# An antibody Fv against a bacterial RNA-binding protein

The binder covered a mostly helical surface of a bacterial RNA-binding protein, where glutamates and lysines lay among methionines and a short stretch rich in glycine and proline. Structures and changes in binding were all computed, and none was measured in the lab.

Target sequence: MSKRENDSISIEDLMQLFIKENNLTKGMQKIKIEETWSKMMGPGVATHTSAVKLQNKTLLIHLTSSVLREELSYGKEKIIKMMNEEIGEEIITKLMLV

Starting Fv: VH: QVQLVESGPGLVQPSQSLSITCTVSGFTRTNYQAHWVRQSPGKGLEWLGVIYAWGGKDYNAAFISRLSITKDNSKSQVFFKMNSLQPNDTAVYYCDRYLVTNDKFDYWGQGTLVTVSA VL: DVLMTQSPLSLPVSLGDQASISCRSSQTLVDSNGITKLEWYLQKPGQSPKLLIYKVSNRGYGVPDRFSGSGSGTDFTLKISRVEAEDLGVYYCFQTFTVEMTFGGGTKLEIK

Backbone model:
Amino acid sequence: MSKRENDSISIEDLMQLFIKENNLTKGMQKIKIEETWSKMMGPGVATHTSAVKLQNKTLLIHLTSSVLREELSYGKEKIIKMMNEEIGEEIITKLMLV
Amino acid sequence: QVQLVESGPGLVQPSQSLSITCTVSGFTRTNYQAHWVRQSPGKGLEWLGVIYAWGGKDYNAAFISRLSITKDNSKSQVFFKMNSLQPNDTAVYYCDRYLVTNDKFDYWGQGTLVTVSA
Amino acid sequence: DVLMTQSPLSLPVSLGDQASISCRSSQTLVDSNGITKLEWYLQKPGQSPKLLIYKVSNRGYGVPDRFSGSGSGTDFTLKISRVEAEDLGVYYCFQTFTVEMTFGGGTKLEIK
């Protein structure tokens, strides 16, 4: 109900608006990170990626291939740099391949 | 302005190797992927392979035994090498470049005709 | 390999007609993020190919809104609401879902 936003706003309504805005922003980041990973790494890596998560500036990538995990482990710093460049801000400082 | 220019030999003898260089200008970001595509005279497009920004490569299975794609980011160049050419490899060869985060734009070179003598 | 089958192979039209081009993939092109990896390209006579549509229905840069893409799963359609002379050429669908990426065979849009 949008018509009540300009009258008087309860503390509960303010909290709900704040929660909705924060959840939407975090959801946009998650989608962008997942999409960027898939596009940057290509379908071969994407097919073996079971999860993409960002926690406390640590990007967690779950890979279903141990050979691919080892191959990518040699380029972690480059991958971090490239992901941050495509996202447009430095939100990743550590990459974990699990 | 982003410009891609393919540079190749034009004419190749049977059983020889083909080398094509794709040079990119007007582009400052290093996060790109480059595709190679060819088109035989009067025929459709055939995807040959890709090199990703992270350095990984994928090839068309029919070409994987004789095709190599590499790059030199310091020179903004992508290299295409194909061995053991035959007359049916006569085609216009294109490099095509994608930006990782901007799906709206693609950049194609003008293509270079490679003729393999009969 | 993913086969990309286009129909028709040749589509003669009059200027101002609506045109419809079909592309069918031999398997789903939907990735784990729910994104369908299907693109359309136009190659005008004497030119390099150019992107028209990405992710099934999104127009590339500078592409007029008379071009529209639709479809899901394995069946995709490109429509041109009013064909203009600059729309003539060969249209290709292209999938980027698999490691070995593949073009359709092409559909030539030409004047009757």
């Amino acid at each position: 109900m949008s018509k009540r936003e300009n009258d008087s706003i309860s503390i509960e309504d303010l909290m709900q608006l704040f929660i909705k805005e924060n959840n939407l922003t975090k959801g946009m980041q998650k989608i962008k990170i997942e999409e960027t990973w898939s596009k940057m790494m290509g379908p071969g890596v994407a097919t073996h990626t079971s999860a993409v998560k960002l926690q406390n500036k640590t990007l967690l990538i779950h890979l279903t291939s141990s050979v691919l995990r080892e191959e990518l482990s040699y380029g972690k710093e480059k991958i971090i740099k490239m992901m941050n460049e495509e996202i447009g801000e430095e939100i990743i400082t550590k990459l974990m391949l699990v | 302005q982003v410009q891609l220019v393919e540079s190749g030999p034009g004419l190749v003898q049977p059983s020889q190797s083909l080398s094509i260089t794709c040079t990119v200008s007007g582009f400052t970001r290093t996060n790109y992927q480059a595709h190679w595509v060819r088109q035989s005279p009067g025929k459709g497009l055939e995807w040959l392979g890709v090199i990703y920004a992270w350095g990984g490569k994928d090839y068309n299975a029919a070409f994987i035994s004789r095709l190599s794609i590499t790059k030199d980011n310091s020179k903004s160049q992508v290299f295409f090498k194909m061995n053991s050419l035959q007359p049916n490899d006569t085609a216009v060869y294109y490099c095509d470049r994608y930006l990782v985060t901007n799906d709206k734009f693609d950049y194609w070179g003008q293509g270079t005709l490679v003729t393999v003598s009969a | 390999d993913v086969l990309m089958t286009q129909s028709p192979l040749s589509l003669p039209v009059s200027l101002g007609d609506q045109a419809s081009i079909s592309c069918r993939s031999s398997q789903t092109l939907v990735d784990s993020n729910g994104i369908t990896k299907l693109e359309w390209y136009l190659q005008k006579p004497g030119q390099s190919p150019k992107l028209l549509i990405y992710k099934v229905s999104n127009r590339g840069y500078g592409v007029p809104d008379r071009f529209s893409g639709s479809g899901s799963g394995t069946d995709f359609t490109l429509k041109i609401s009013r064909v203009e002379a600059e729309d003539l050429g060969v249209y290709y669908c292209f999938q980027t879902f698999t490691v070995e990426m593949t073009f359709g065979g092409g559909t030539k849009l030409e004047i009757k």

The prefixes H: and L: mark the binder's heavy and light chains, and unprefixed residues belong to the target. Numbering runs sequentially along each chain. Each candidate was built on, and compared with, the working design: the best so far, initially the starting Fv.

## The heavy-chain loops near Met82, Glu85 and Glu86

The first candidate combined H:Arg29Trp, H:Tyr52Phe and H:Asp58Pro, and predicted affinity fell sharply. In CDR-H1, H:Arg29 had formed a salt bridge with Glu86 and a hydrogen bond to the Glu85 backbone. In CDR-H2, H:Tyr52 had rested on Gly42 and Pro43, while H:Asp58 grazed Pro43. The model could not place the candidate reliably, leaving its new contacts unknown.

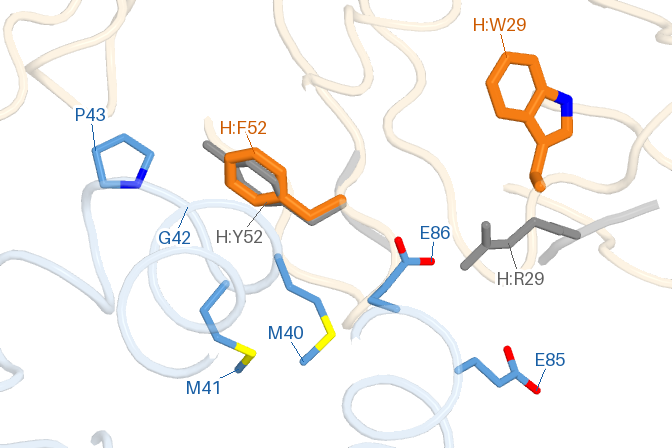
H:Tyr52Phe and H:Arg29Trp overlaid on the earlier pose near Gly42, Pro43, Glu85 and Glu86, with old side chains gray, new ones orange and target residues blue. In every panel, a dashed line is a polar contact in that particular model; the discussion ignores those that don't recur across predictions.

H:Arg29Tyr, L:Ile35His and L:Met101Trp together were predicted to be strongly deleterious. Again no dependable pose emerged. Tyrosine could not supply arginine's charge, and tryptophan may have crowded Pro43, where L:Met101 of CDR-L3 had packed. L:Ile35 had made no consistent contact.

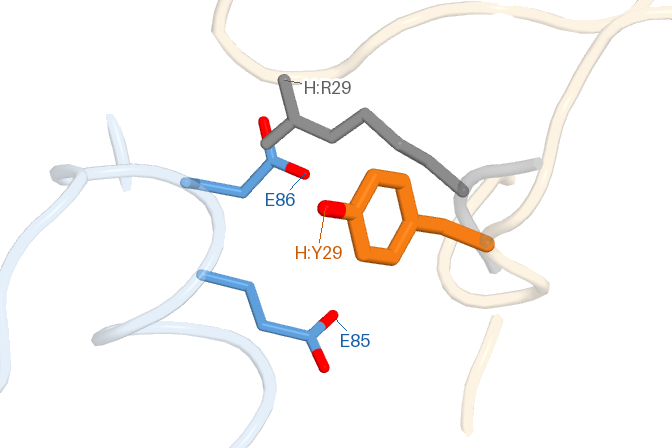
H:Arg29Tyr overlaid on the earlier pose beside Glu85 and Glu86.

With H:Arg29Phe and L:Phe97Gln, the Fv was much less likely to bind, by the model. Its placement was uncertain, but L:Phe97 had only brushed Pro43, making the loss of arginine's polar contacts the more obvious suspect.

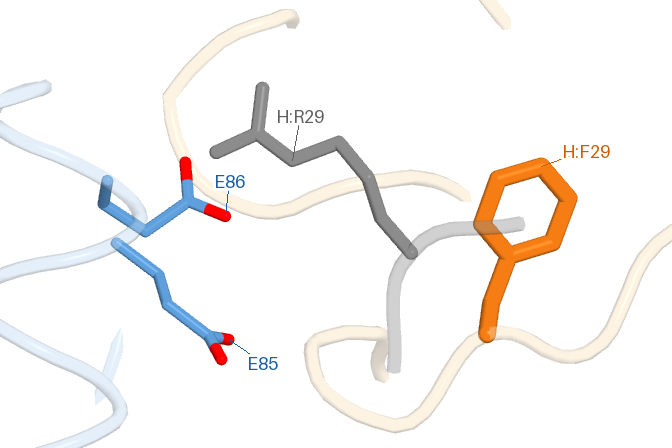
H:Arg29Phe near Glu85 and Glu86.

Pairing H:Arg29Tyr with H:Ala53Tyr also lowered predicted affinity steeply. The small H:Ala53 had lain just within reach of Lys78 and Met82, and a ring may not have fitted there. With no trustworthy pose, this remained conjecture. Every aromatic replacement of H:Arg29 had fared badly, though none was tested alone.

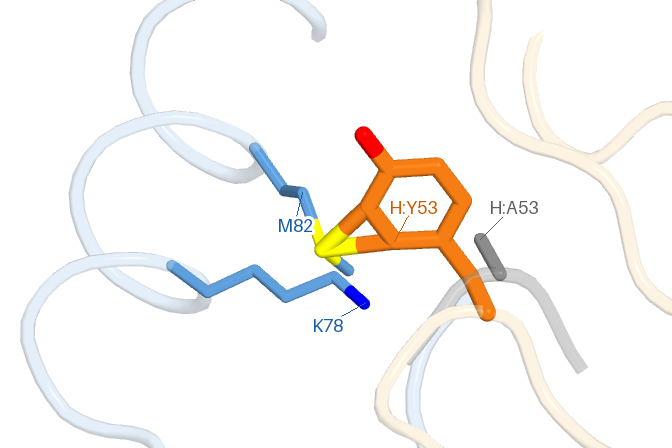
H:Ala53Tyr near Lys78 and Met82.

H:Asn31Val, H:Ala53Phe and L:Ile35Tyr were jointly predicted to be highly deleterious. H:Asn31 had packed against Met82 and Glu86, hydrogen-bonding to the former's backbone and to the latter. Valine's side chain could form no such bonds, and position 53 again carried a ring. The model settled on no clear arrangement.

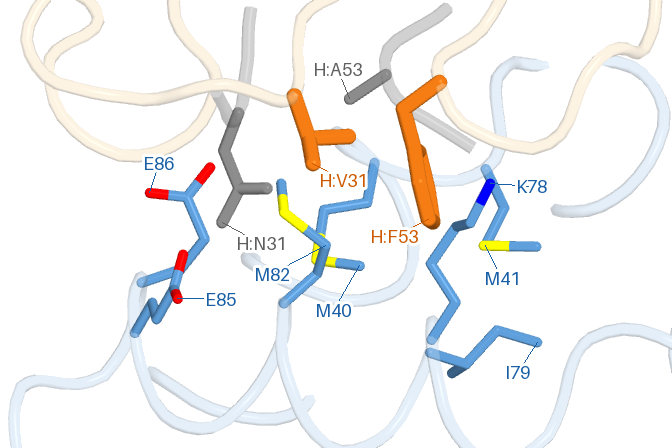
H:Ala53Phe and H:Asn31Val near Met40, Lys78, Met82 and Glu86.

For H:Asn31Glu with H:Tyr52Leu, predicted affinity fell. H:Glu31 still touched Met82 but lost both hydrogen bonds, while H:Leu52 lay against Met41 and Gly42 instead of Gly42 and Pro43. H:Thr101 also lost its backbone bond to Glu86. New hydrogen bonds from H:Asp58 to the Gly44 backbone and from L:Asn33 to Glu34 apparently did not compensate.

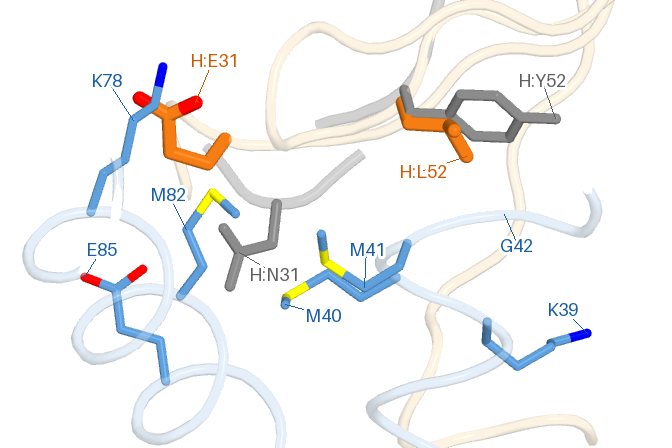
H:Asn31Glu and H:Tyr52Leu near Met41, Gly42, Met82 and Glu85.

H:Asn31Gln plus H:Val100Ile made binding less likely, by the model. Glutamine kept the amide but only skimmed Glu85, suggesting that side-chain length mattered. In CDR-H3, H:Val100 had packed against Lys39, Met40 and Glu86 and made a backbone hydrogen bond to Lys39; isoleucine kept only the Lys39 packing. H:Thr101 lost both hydrogen bonds to Glu86. The starting Fv remained the working design.

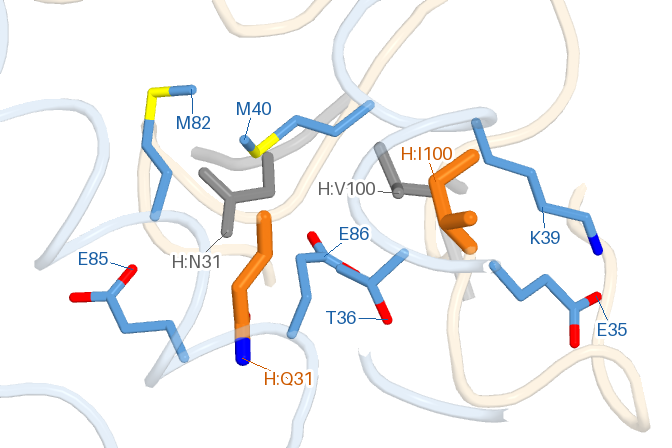
H:Val100Ile and H:Asn31Gln near Lys39, Met40, Met82, Glu85 and Glu86.

## CDR-H2 and CDR-H3 around Lys39 and Lys78

The next candidate carried H:Gly55Asp, H:Val100Ile and H:Thr101Arg, and predicted affinity rose. Where glycine had made no lasting contact, H:Asp55 formed a salt bridge with Lys78. H:Ile100 now kept the backbone bond to Lys39 and packed against Met40 and Glu86. H:Arg101 gave up threonine's Thr36 packing and side-chain bond to Glu86, but retained the backbone bond and reached the Glu85 backbone. Better charge matching plausibly helped, although no mutation was isolated. All three entered the working design.

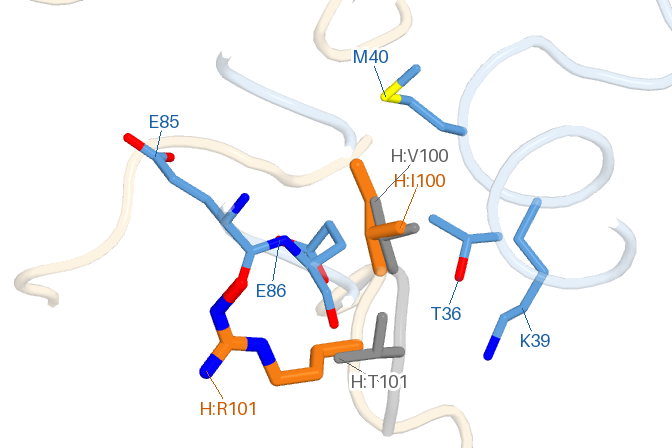
H:Val100Ile and H:Thr101Arg near Thr36, Lys39, Met40, Glu85 and Glu86.

H:Tyr52Asn with L:Thr98Asp was predicted to be severely deleterious. Asparagine traded the Pro43 contact for Met41, and L:Asp98 lost threonine's faint touch on Pro43. The binder shifted, bringing H:Ala53 onto Met40 and H:Asp58 to Pro43 and Gly44, but breaking the bond from H:Asn31 to the Met82 backbone. The tyrosine ring may have helped hold the original orientation.

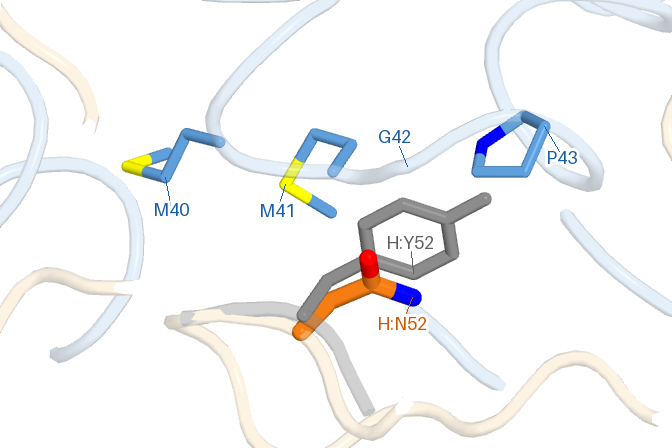
H:Tyr52Asn near Met40, Met41, Gly42 and Pro43, with the old binder overlaid on the new pose.

Predicted affinity declined with H:Gln33Tyr and H:Ile100Leu. H:Gln33, in CDR-H1, had hydrogen-bonded to the Lys39 backbone, whereas tyrosine scarcely reached that residue. Leucine preserved isoleucine's contacts and added packing on Lys39, so the missing glutamine bond seemed the likelier cause. Neither mutation was kept.

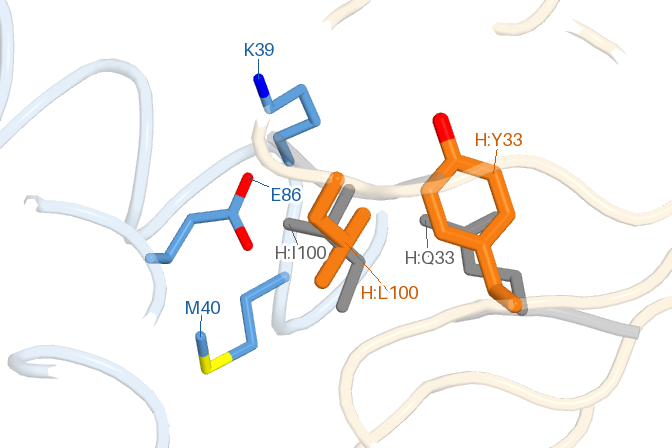
H:Ile100Leu and H:Gln33Tyr near Lys39, Met40 and Glu86.

## The light-chain loops and their heavy-chain neighbors

L:Ser32Lys and L:Val99Thr made the Fv more likely to bind, by the model. In CDR-L1, serine had made no regular contact, but the longer lysine donated a hydrogen bond to the Thr49 backbone. In CDR-L3, threonine packed against Pro43, where valine had only grazed Pro43 and Gly44. Either gain could have contributed, and both mutations joined the working design.

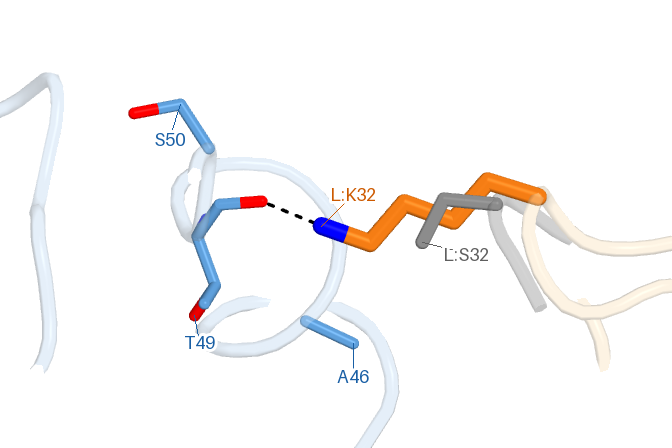
L:Ser32Lys near Ala46, Thr49 and Ser50.

H:Tyr52Gln and L:Phe97Ile brought a large fall in predicted affinity. Glutamine made only glancing contacts from Lys39 through Pro43, and H:Ala53 lost its packing on Met82. Position L:97 stayed marginal to Pro43 with either residue. A flexible amide probably could not replace the broad ring lying over Gly42 and Pro43.

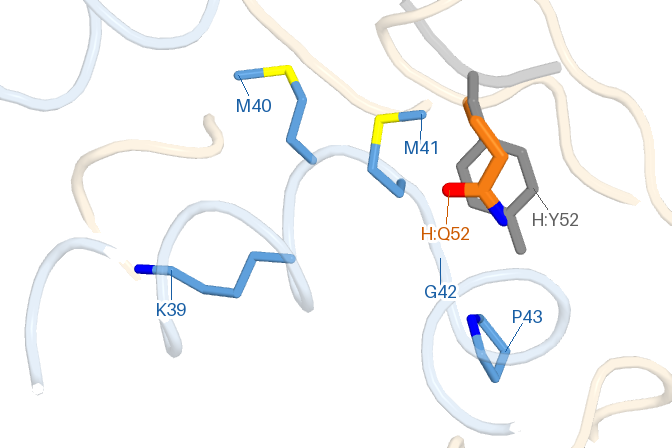
H:Tyr52Gln beside the stretch from Lys39 to Pro43.

The combination of H:Asn31Asp and H:Asp55Asn was predicted to be strongly deleterious. H:Asp31 still packed against Met82, but lost asparagine's hydrogen bonds and placed a negative charge near Glu85 and Glu86. H:Asn55 lost the Lys78 salt bridge. Both mutations roughly preserved shape, so charge and hydrogen bonding were the probable causes.

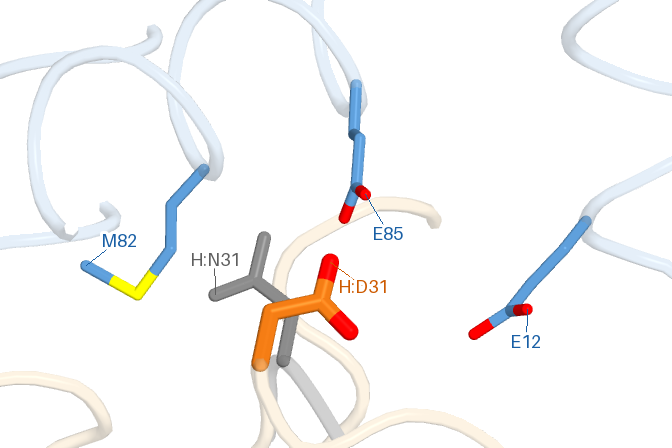
H:Asn31Asp near Met82 and Glu85, with the old binder overlaid on the new pose.

L:Asp31Glu with L:Lys37Arg was predicted to be neutral. Both longer CDR-L1 side chains hydrogen-bonded to Ser38, which their predecessors had hardly reached, and H:Trp54 gained a bond to the Met40 backbone. The contacts did not explain the lack of benefit, though such bonds may merely replace bonds to water. The working design stayed unchanged.

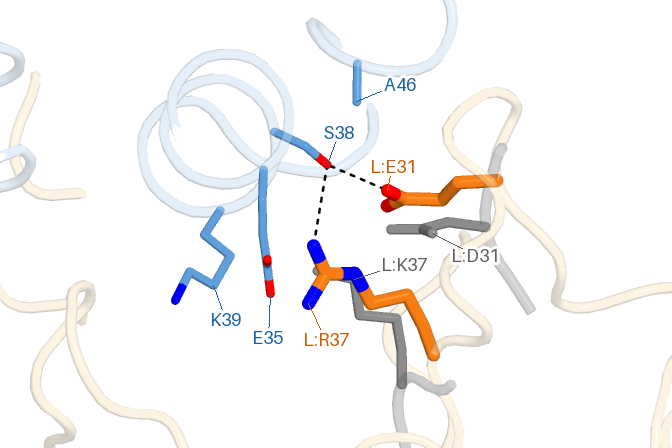
L:Lys37Arg and L:Asp31Glu near Glu35, Ser38 and Lys39.

## Met40 and the helix bearing Glu34 and Glu35

With H:Ala53Pro and L:Asn33Ile, predicted affinity rose. Proline extended alanine's Met82 packing to Met40, and being compact and rigid, it may have fitted where aromatic rings could not. L:Ile33 packed against Glu34 and Glu35, probably along their nonpolar stems, where asparagine had made only slight contact. H:Tyr52 gained packing on Met41, H:Trp54 on Glu71 and L:Ile35 on Glu35, although H:Asn31 lost its bond to the Met82 backbone. Both mutations were carried forward.

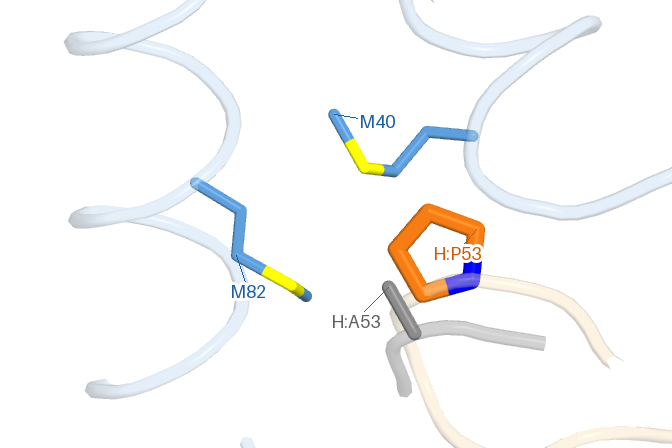
H:Ala53Pro near Met40 and Met82.

H:Ile100Glu with the reversion L:Ile33Asn left the Fv far less likely to bind, by the model. H:Glu100 kept the backbone bond to Lys39 but lost packing on Lys39 and Met40, and brought a like charge close to Glu86. L:Asn33 again made only faint contacts. H:Asn31 recovered its Met82 bond while losing its Glu85 bond and Glu86 packing, and H:Trp54 left Glu71. Repulsion and poorer packing probably both contributed.

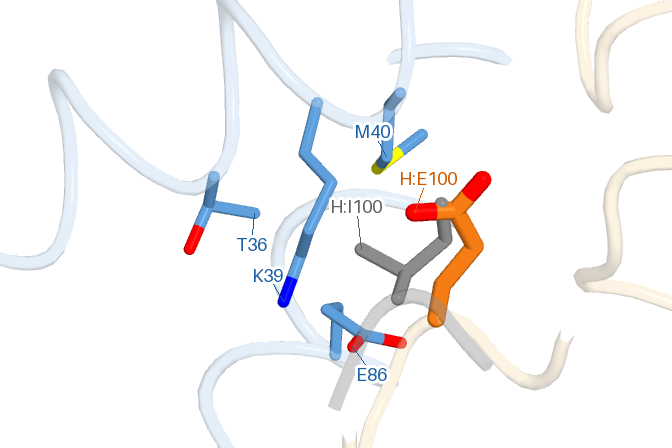
H:Ile100Glu near Thr36, Lys39, Met40 and Glu86.

## The interface as a whole

The best design carried H:Ala53Pro, H:Gly55Asp, H:Val100Ile, H:Thr101Arg, L:Ser32Lys, L:Asn33Ile and L:Val99Thr. Its predicted affinity was far above that of the starting Fv, and its interface was modelled with confidence.

Final Fv: VH: QVQLVESGPGLVQPSQSLSITCTVSGFTRTNYQAHWVRQSPGKGLEWLGVIYPWDGKDYNAAFISRLSITKDNSKSQVFFKMNSLQPNDTAVYYCDRYLIRNDKFDYWGQGTLVTVSA VL: DVLMTQSPLSLPVSLGDQASISCRSSQTLVDKIGITKLEWYLQKPGQSPKLLIYKVSNRGYGVPDRFSGSGSGTDFTLKISRVEAEDLGVYYCFQTFTTEMTFGGGTKLEIK

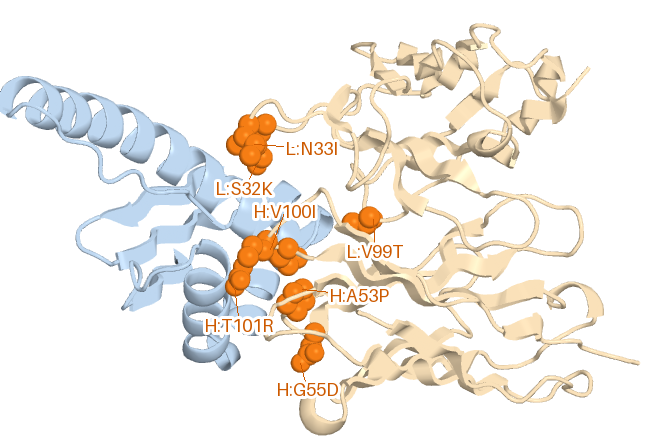
The whole final complex, with the target pale blue, the binder pale orange and side chains that differ from the start as orange spheres.

The predictions favored close packing over the target's Met40 to Pro43 stretch and Met82: tyrosine at H:52, compact proline at H:53 and a branched hydrophobic residue at H:100. H:Trp54, never mutated, covered Met41, Val45, Glu71 and Leu72.

Around this center, they favored matched polar partners: asparagine at H:31 for Glu85 and Glu86, glutamine at H:33 for the Lys39 backbone, and aspartate at H:55 for Lys78. Arginine at H:101 was tolerated beside Glu86, and the unchanged H:Asp103 and L:Lys55 formed salt bridges with Lys39 and Glu35. The light chain widened the footprint with lysine at L:32 reaching the Ala46 and Thr49 backbones, isoleucine at L:33 against Glu34 and Glu35, and threonine at L:99 on Pro43.

The predictions disfavored acidic residues at H:31 or H:100, replacements of H:Tyr52, and aromatic rings at H:33, H:53 or H:29, although H:Arg29 was not among the final contacts. Since mutations always came in groups, these preferences remained inferences. Overall, the model favored snug nonpolar packing on the methionines, with no added negative charge facing Glu85 and Glu86.